A nanobody against a Sneathiella DUF1971 protein

The target was a DUF1971 domain-containing protein from Sneathiella, possibly one domain of a longer chain. Its site combined a short helix, the loops on either side and neighboring strand residues.

Target sequence: MADPFQNLTKYSETPVFTEKSVPKSLQAAHSTKPGVWGKLCVLTGGLEFVLEAPVPVATFIQSGNHAVIEPTVRHHVQVTQPVTFKVEFYRG

Starting nanobody: EVQLQASGGGLVQAGGSLRLSCAASRSISSLIAMGWYRQAPGKQRELVASILSGGMEIYPDSVKGRFAISRDNAENTVYLQMNSLKPEDTAVYYCNTEDRNGDDFWGQGTQVTVSS

Folding the sequences together gives this model.
């Protein structure tokens, strides 16, 4: 029952990215600002969502599913196959 | 095709500030991502800051809280404000843009040297 987004307000989102258009910055380790949550929504295909610390953990996210980006947590995406996805941003 | 002109580099003492500019030859409002990368001697080029279409700003931990990226669509220019500079920030800084087709474009770089 823990939906980290249920008490948060969406305030922005990226355009839809493809395997050809995904920015290089999303594929390098990075984090969001304090208080900023991300919902990485895969629309078609799939990608790997990688949490960096302290031991990297990769999860394959398929269409219809999402990854949770917690504030300040280092992560990146790996795109090795056709995919469409976007990131929605939330705050309290 | 986008041509990028980076400027604003120089020599600065540790703790100081610099502001880099990257002027684009066409409107930046249609680009999907704009950013700054740096390369120090003997190291691979690394992300310093990126701003995505939609306004998301992305920073690695090494510069977070010290550097700020911004853009001015009317001037077709992307800026990098660098504060609290450290000798480890010494590098050539390159601006980069990416379009919706996945093509990316690079400026010629500007040297930033931070002395202790």
């Amino acid at each position: 029952m823990a939906d980290p987004f249920q008490n948060l307000t969406k305030y922005s989102e990226t355009p839809v990215f493809t395997e050809k258009s995904v920015p290089k910055s999303l594929q390098a380790a990075h984090s969001t600002k304090p208080g900023v949550w991300g919902k990485l929504c895969v629309l078609t295909g799939g990608l790997e969502f990688v949490l960096e610390a302290p031991v990297p953990v990769a999860t394959f996210i398929q269409s219809g599913n999402h990854a949770v980006i917690e504030p300040t947590v280092r992560h990146h995406v790996q795109v090795t196959q056709p995919v469409t996805f976007k990131v929605e941003f939330y705050r309290g | 095709e986008v041509q990028l002109q980076a400027s604003g580099g120089g020599l600065v003492q540790a703790g100081g500030s610099l502001r880099l500019s990257c002027a684009a030859s066409r409107s930046i409002s249609s680009l999907i991502a704009m950013g700054w990368y740096r390369q120090a001697p003997g190291k691979q080029r690394e992300l310093v800051a990126s701003i995505l279409s939609g306004g998301m700003e992305i920073y690695p931990d090494s510069v977070k809280g010290r550097f700020a990226i911004s853009r001015d669509n009317a001037e077709n220019t992307v800026y990098l404000q660098m504060n609290s500079l450290k000798p480890e920030d010494t590098a050539v800084y390159y601006c980069n843009t990416e379009d919706r087709n996945g093509d990316d474009f690079w400026g010629q770089g500007t040297q930033v040297t931070v002395s202790s």

Numbering is sequential along each chain and follows no antibody scheme. All structures and binding outcomes here were computational predictions, and none was measured.

At the start, the binder's CDR2 lay across target P23, L26, H30 and F89, while CDR1 met P15, F17 and P23. CDR3 and nearby framework residues surrounded target K24, and binder E57 and D61 formed salt bridges with target K33 and R74. Each step was made on the best design so far, called the reference, and compared with it.

1. L52M, in CDR2, was disfavored by the calculation. Leucine had rested against target P23 and L26, whereas the methionine design could not be placed with confidence. A branched side chain may suit this nonpolar patch better than a longer, more flexible one.

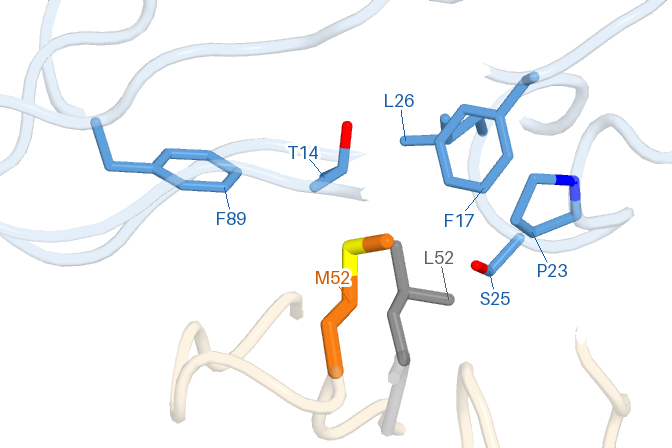
L52M near target P23 and L26, with the old side chain in gray, the new one in orange and target residues in blue. These views use one predicted model apiece and draw its polar contacts as dashes; the text goes by what most predictions agree on, which may be fewer bonds.

2. The calculation disfavored S53I, also in CDR2. Serine had sat against target P15, and no reliable complex emerged with isoleucine. A proline ring can make a good hydrophobic partner, but there may have been too little room for a branched side chain.

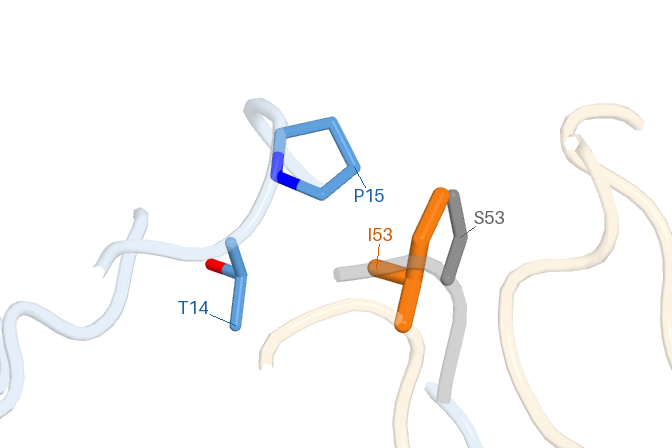
S53I beside target T14 and P15.

3. I58N, further along CDR2, was disfavored. Isoleucine had covered target S25, L26 and H30, and with asparagine the binding mode became uncertain. A polar amide was probably a poor substitute for hydrocarbon against this surface.

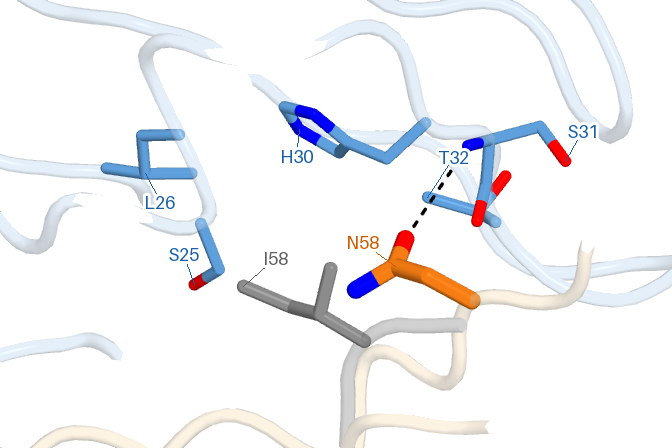
I58N with target S25, L26 and H30.

4. S53G was favored by the calculation and became the reference. Serine's contact with target P15 gave way to a glancing approach to E13, T14 and P15. Since glycine added no substantial contact, the benefit may have come from less crowding or greater backbone freedom in the CDR2 turn.

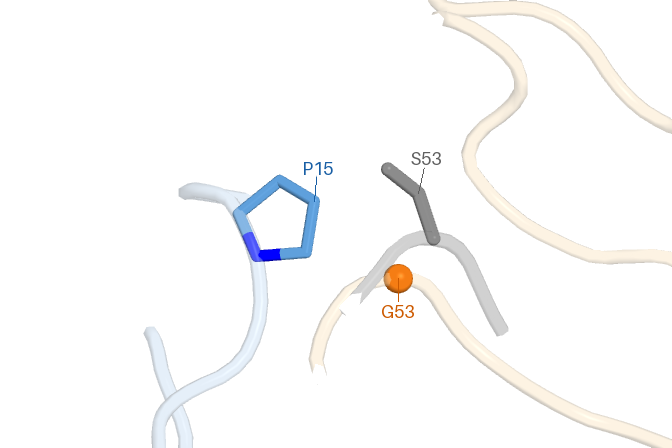
S53G next to target P15.

5. Y59E, in CDR2, left the prediction about level and was not kept. Tyrosine had only brushed target H30, while the glutamate residue formed a backbone-to-backbone hydrogen bond with target S31. Binder L52 gained target T14, and binder M56 gained Y11 and V36. However, binder Y37, L52 and I58 lost target K24, L26 and S25, respectively, so gains and losses may have canceled.

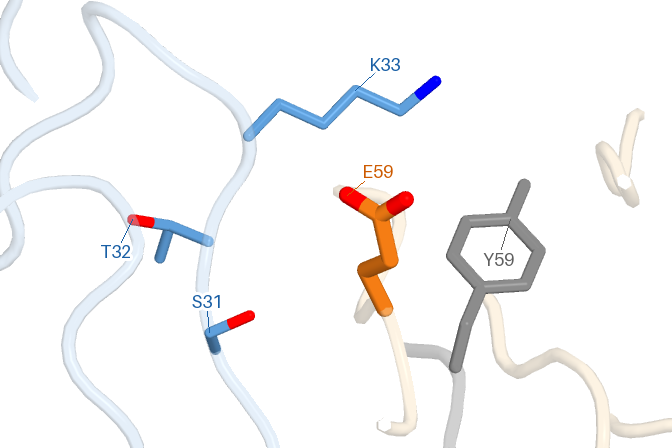
Y59E alongside target S31, T32 and K33.

6. Together, the CDR2 replacements S50N, E57D and I58T were strongly disfavored. The original residues had supplied a hydrogen bond to target S25, the salt bridge to K33 and cover for S25, L26 and H30. The variant had no dependable docking arrangement, and the responsible replacement could not be singled out.

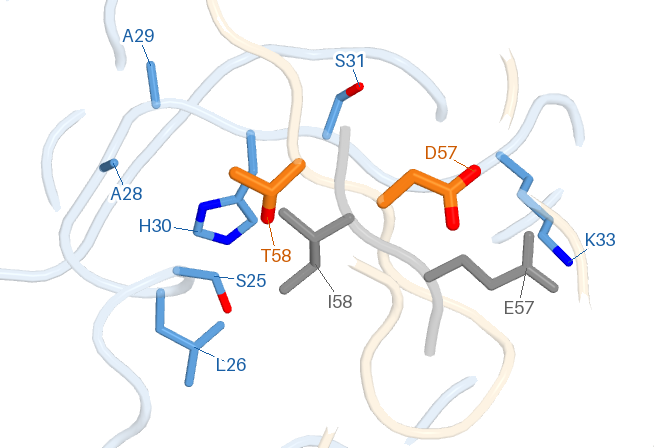
I58T and E57D with target S25, L26, H30 and K33.

7. The calculation strongly disfavored E57D combined with N96L and D99E in CDR3. Binder E57 had paired with target K33, N96 had hydrogen-bonded to K24, and D99 had grazed S21. No trustworthy complex was obtained. Aspartate has a shorter reach than glutamate and leucine's side chain cannot hydrogen-bond, so the contacts to both lysines may have suffered.

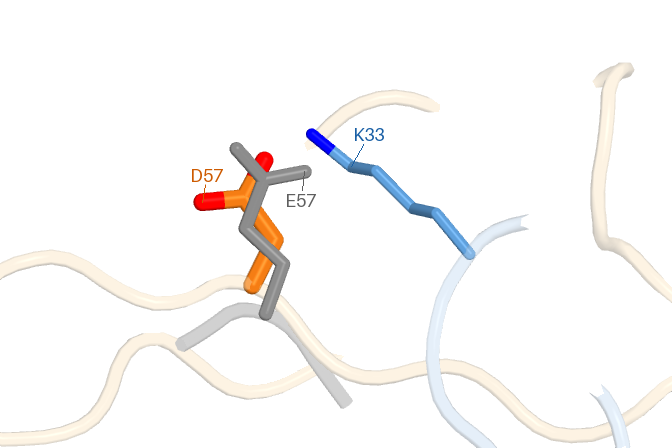
E57D near target K33.

8. G54L, in the CDR2 turn, was disfavored. Glycine had made a backbone hydrogen bond to target S12, but leucine held no consistent contact, although binder Y59 gained a backbone bond with target S31. Adding a side chain probably disturbed the turn's close approach to the target strand.

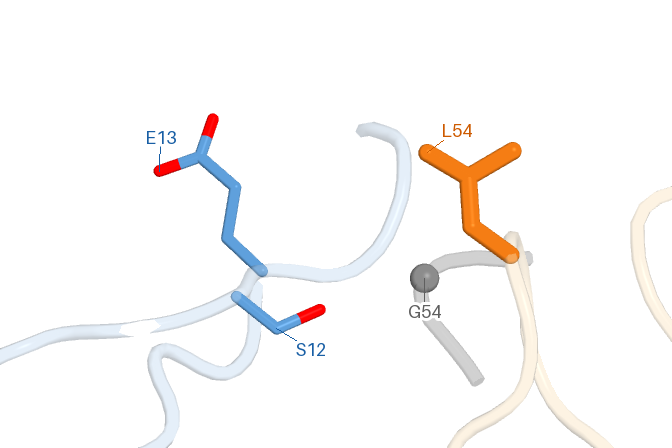
G54L beside target S12 and E13.

9. I32T in CDR1, M56L in CDR2 and R100A in CDR3 were together strongly favored, and all entered the reference. In the preceding model, binder I32 had touched target F17, S21 and P23; threonine met P15 and F17. Binder L56 retained methionine's contact with target F89 and added target T32, while position 100 only skimmed target S21 before and after. Binder L52 gained target T14, binder Y59 bonded to the backbone of target S31 and leaned on K33, and binder Y37 lost target K24. A better-seated CDR2 was a plausible explanation, but no single replacement could be credited.

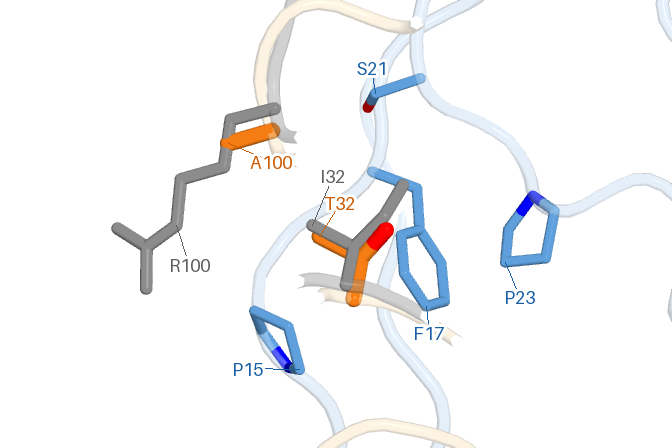
I32T and R100A with target P15, F17, S21 and P23.

10. G53D was strongly disfavored by the calculation. Glycine had lain lightly against target E13, T14, P15 and F89, whereas aspartate pressed on P15. Binder I58 gained target L26, but binder T32, L52 and L56 lost target F17, T14 and T32, respectively. As with isoleucine, a larger residue seemed hard to accommodate, and the nearby target E13 may also have repelled the carboxylate.

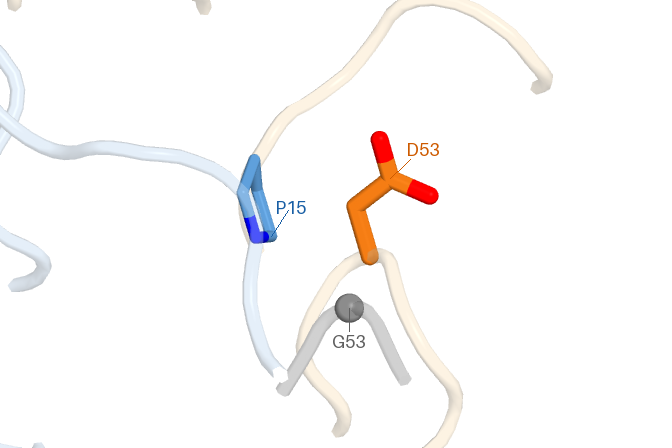
G53D next to target P15.

11. The calculation favored I58L, which was carried forward. In the reference, isoleucine reached target S25 and H30; leucine kept both and also reached L26. Moving the branch one carbon farther from the backbone apparently improved the fit while preserving the hydrophobic character that asparagine had lacked.

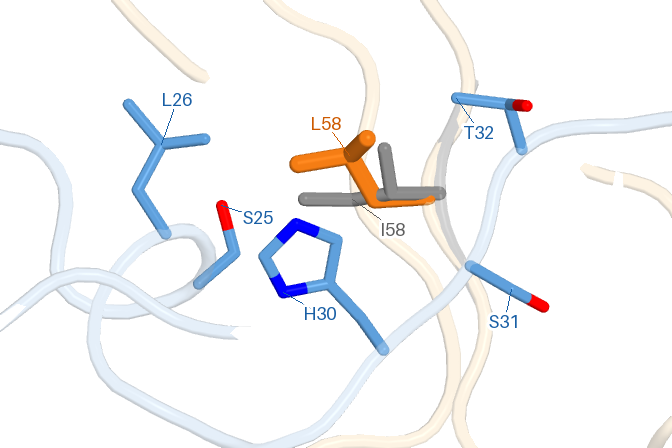
I58L with target S25, L26 and H30.

12. G54N was strongly disfavored. Asparagine offered a hydrogen bond to target S12 in place of glycine's backbone bond, and it also contacted E13, T14 and F89. Meanwhile, binder L52 lost target T14 and L26, and binder Y59 lost target K33. The extra local contacts seem to have come at the expense of the fit of the surrounding loop.

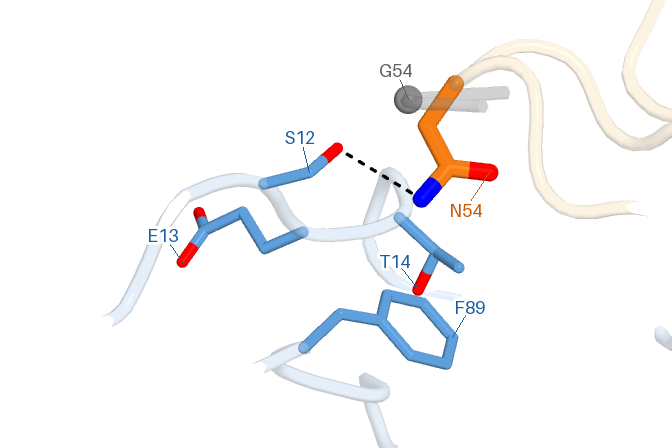
G54N among target S12, E13, T14 and F89.

13. The combination of G54K, L56F and L58I was strongly disfavored. Lysine lost glycine's bond to target S12 and found no lasting partner. Phenylalanine kept target F89 but exchanged target T32 for Y11 and S12, and isoleucine gave up target L26. Binder L52 also lost target T14. Replacing the glycine and reversing step 11 probably both contributed, leaving the effect of phenylalanine unresolved.

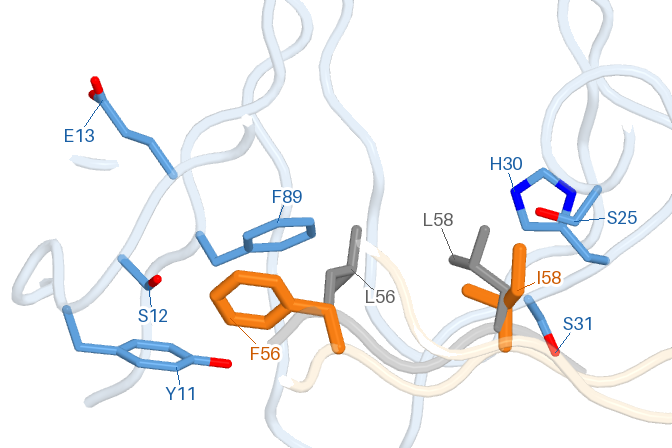
L58I and L56F with target Y11, S12, S25, H30 and F89.

14. E57Q made little difference to the calculation, so the reference kept glutamate. Glutamine still lay against target K33 but could not form the salt bridge. This suggested that the charge contributed little, perhaps because water competes for exposed ion pairs.

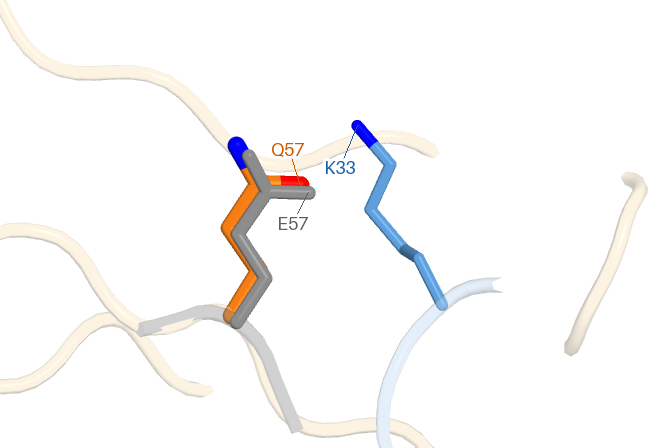
E57Q near target K33.

15. The calculation strongly disfavored G53S, G54D and A100R together. Serine retained only a faint contact with target P15, and aspartate traded glycine's bond to S12 for contacts with E13 and T14. Arginine, like alanine, hardly engaged target S21. Binder T32 lost target F17, and binder L52 lost T14 and L26. Earlier steps pointed to the loss of the glycines as the likely cause, though this step could not separate the effects.

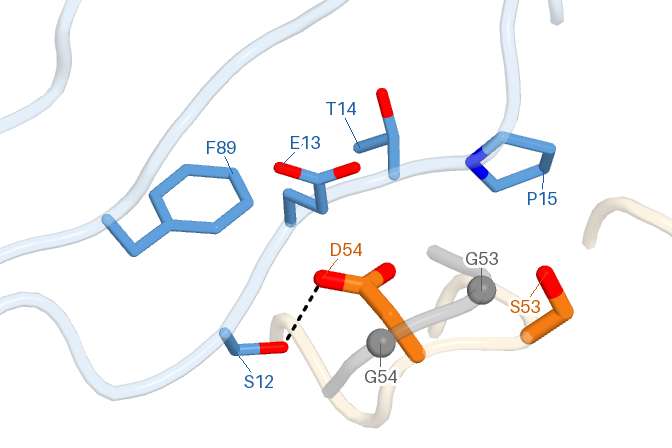
G54D and G53S with target S12, E13, T14, P15 and F89.

16. L56I and Y59N, combined with E98G in CDR3, were strongly disfavored. Isoleucine kept target F89 but shifted from target T32 to Y11 and S12. Asparagine kept the backbone pairing with target S31 and added further hydrogen bonding there, but lost tyrosine's contact with K33. Glycine abandoned glutamate's contacts with target P23 and K24, including the salt bridge and the bond to the lysine's backbone. Binder L52 gained target F89, while binder L58 lost L26. Removing E98 looked costly, but it was never tested alone.

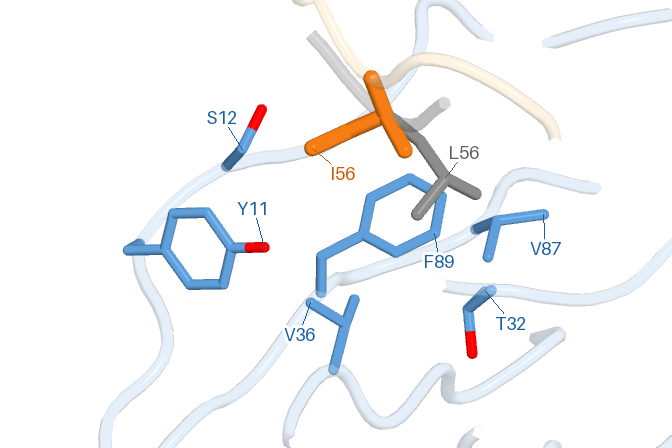
L56I with target Y11, S12, T32 and F89.

17. T32I and A33F in CDR1, together with L56F, were strongly disfavored by the calculation. Binder T32 had contacted target F17, binder A33 had met P23, and binder L56 had lain against target T32 and F89. The variant's position on the target was uncertain. A phenyl ring may not fit where alanine's methyl group met the proline, although the other replacements could also have contributed.

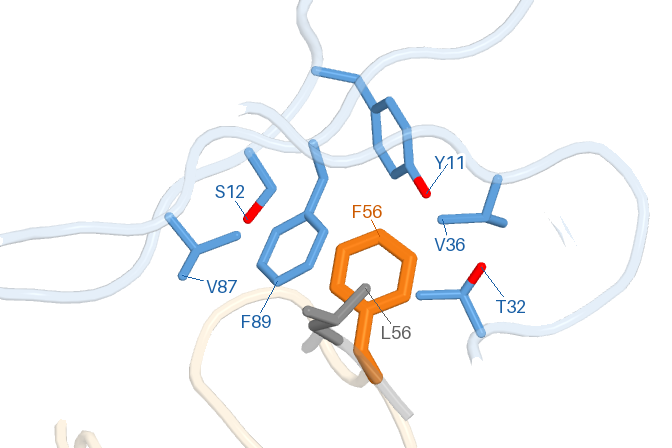
L56F with target Y11, S12, T32 and F89.

18. On its own, G54D was strongly disfavored. Glycine's backbone bond to target S12 gave way to marginal contacts with S12 and E13, and binder L52 lost target T14. Repulsion from target E13 was possible, but leucine and asparagine had also been disfavored here, so a need for glycine's small size or flexibility was the more general inference.

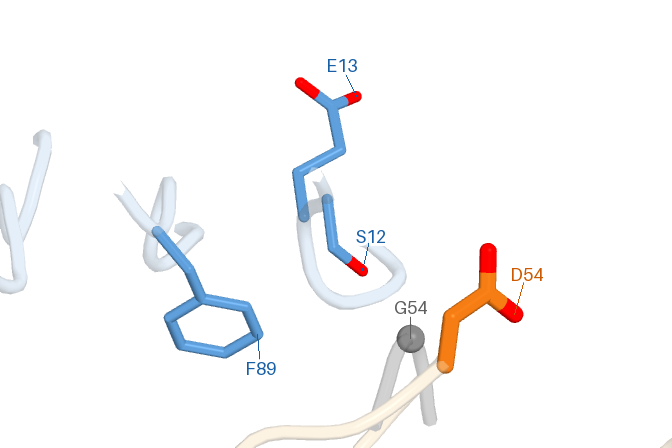
G54D beside target S12, E13 and F89.

The best design was the reference established in step 11, carrying I32T, S53G, M56L, I58L and R100A. The calculation strongly favored it over the starting nanobody, and its interface was predicted with confidence.

Final nanobody: EVQLQASGGGLVQAGGSLRLSCAASRSISSLTAMGWYRQAPGKQRELVASILGGGLELYPDSVKGRFAISRDNAENTVYLQMNSLKPEDTAVYYCNTEDANGDDFWGQGTQVTVSS

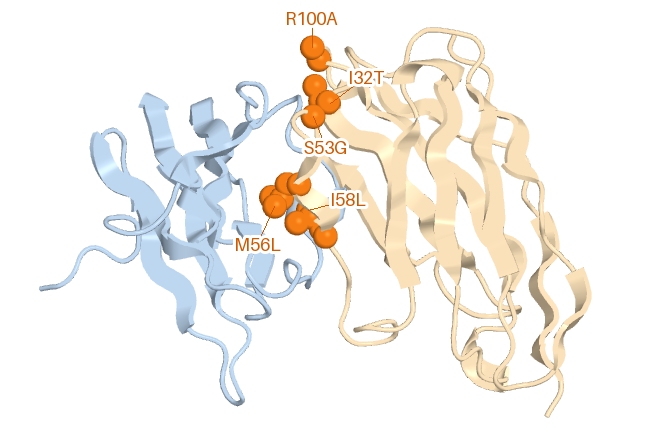
The final complex, with the target in pale blue, the binder in pale orange and side chains that differ from the start as orange spheres.

Against this target, the predictions favored a closely fitted CDR2. It had glycines at binder positions 53 and 54 beside the target's S12 to P15 stretch, leucine at 52 against target T14, P23 and L26, and leucine at 58 against target S25, L26 and H30. Binder L56 near target F89, T32 near target F17 and A100 were favored only as a group.

The preferred model also kept binder A33 against target P23, S50 bonded to target S25, D61 paired with target R74, and N96, E98, D104 and W106 around target K24, though none of these was tested individually. Position 57 accepted either glutamate or glutamine. The predictions argued against methionine at 52, a small polar residue at 58 and, most consistently, added side chains at 53 or 54, even when they made new contacts.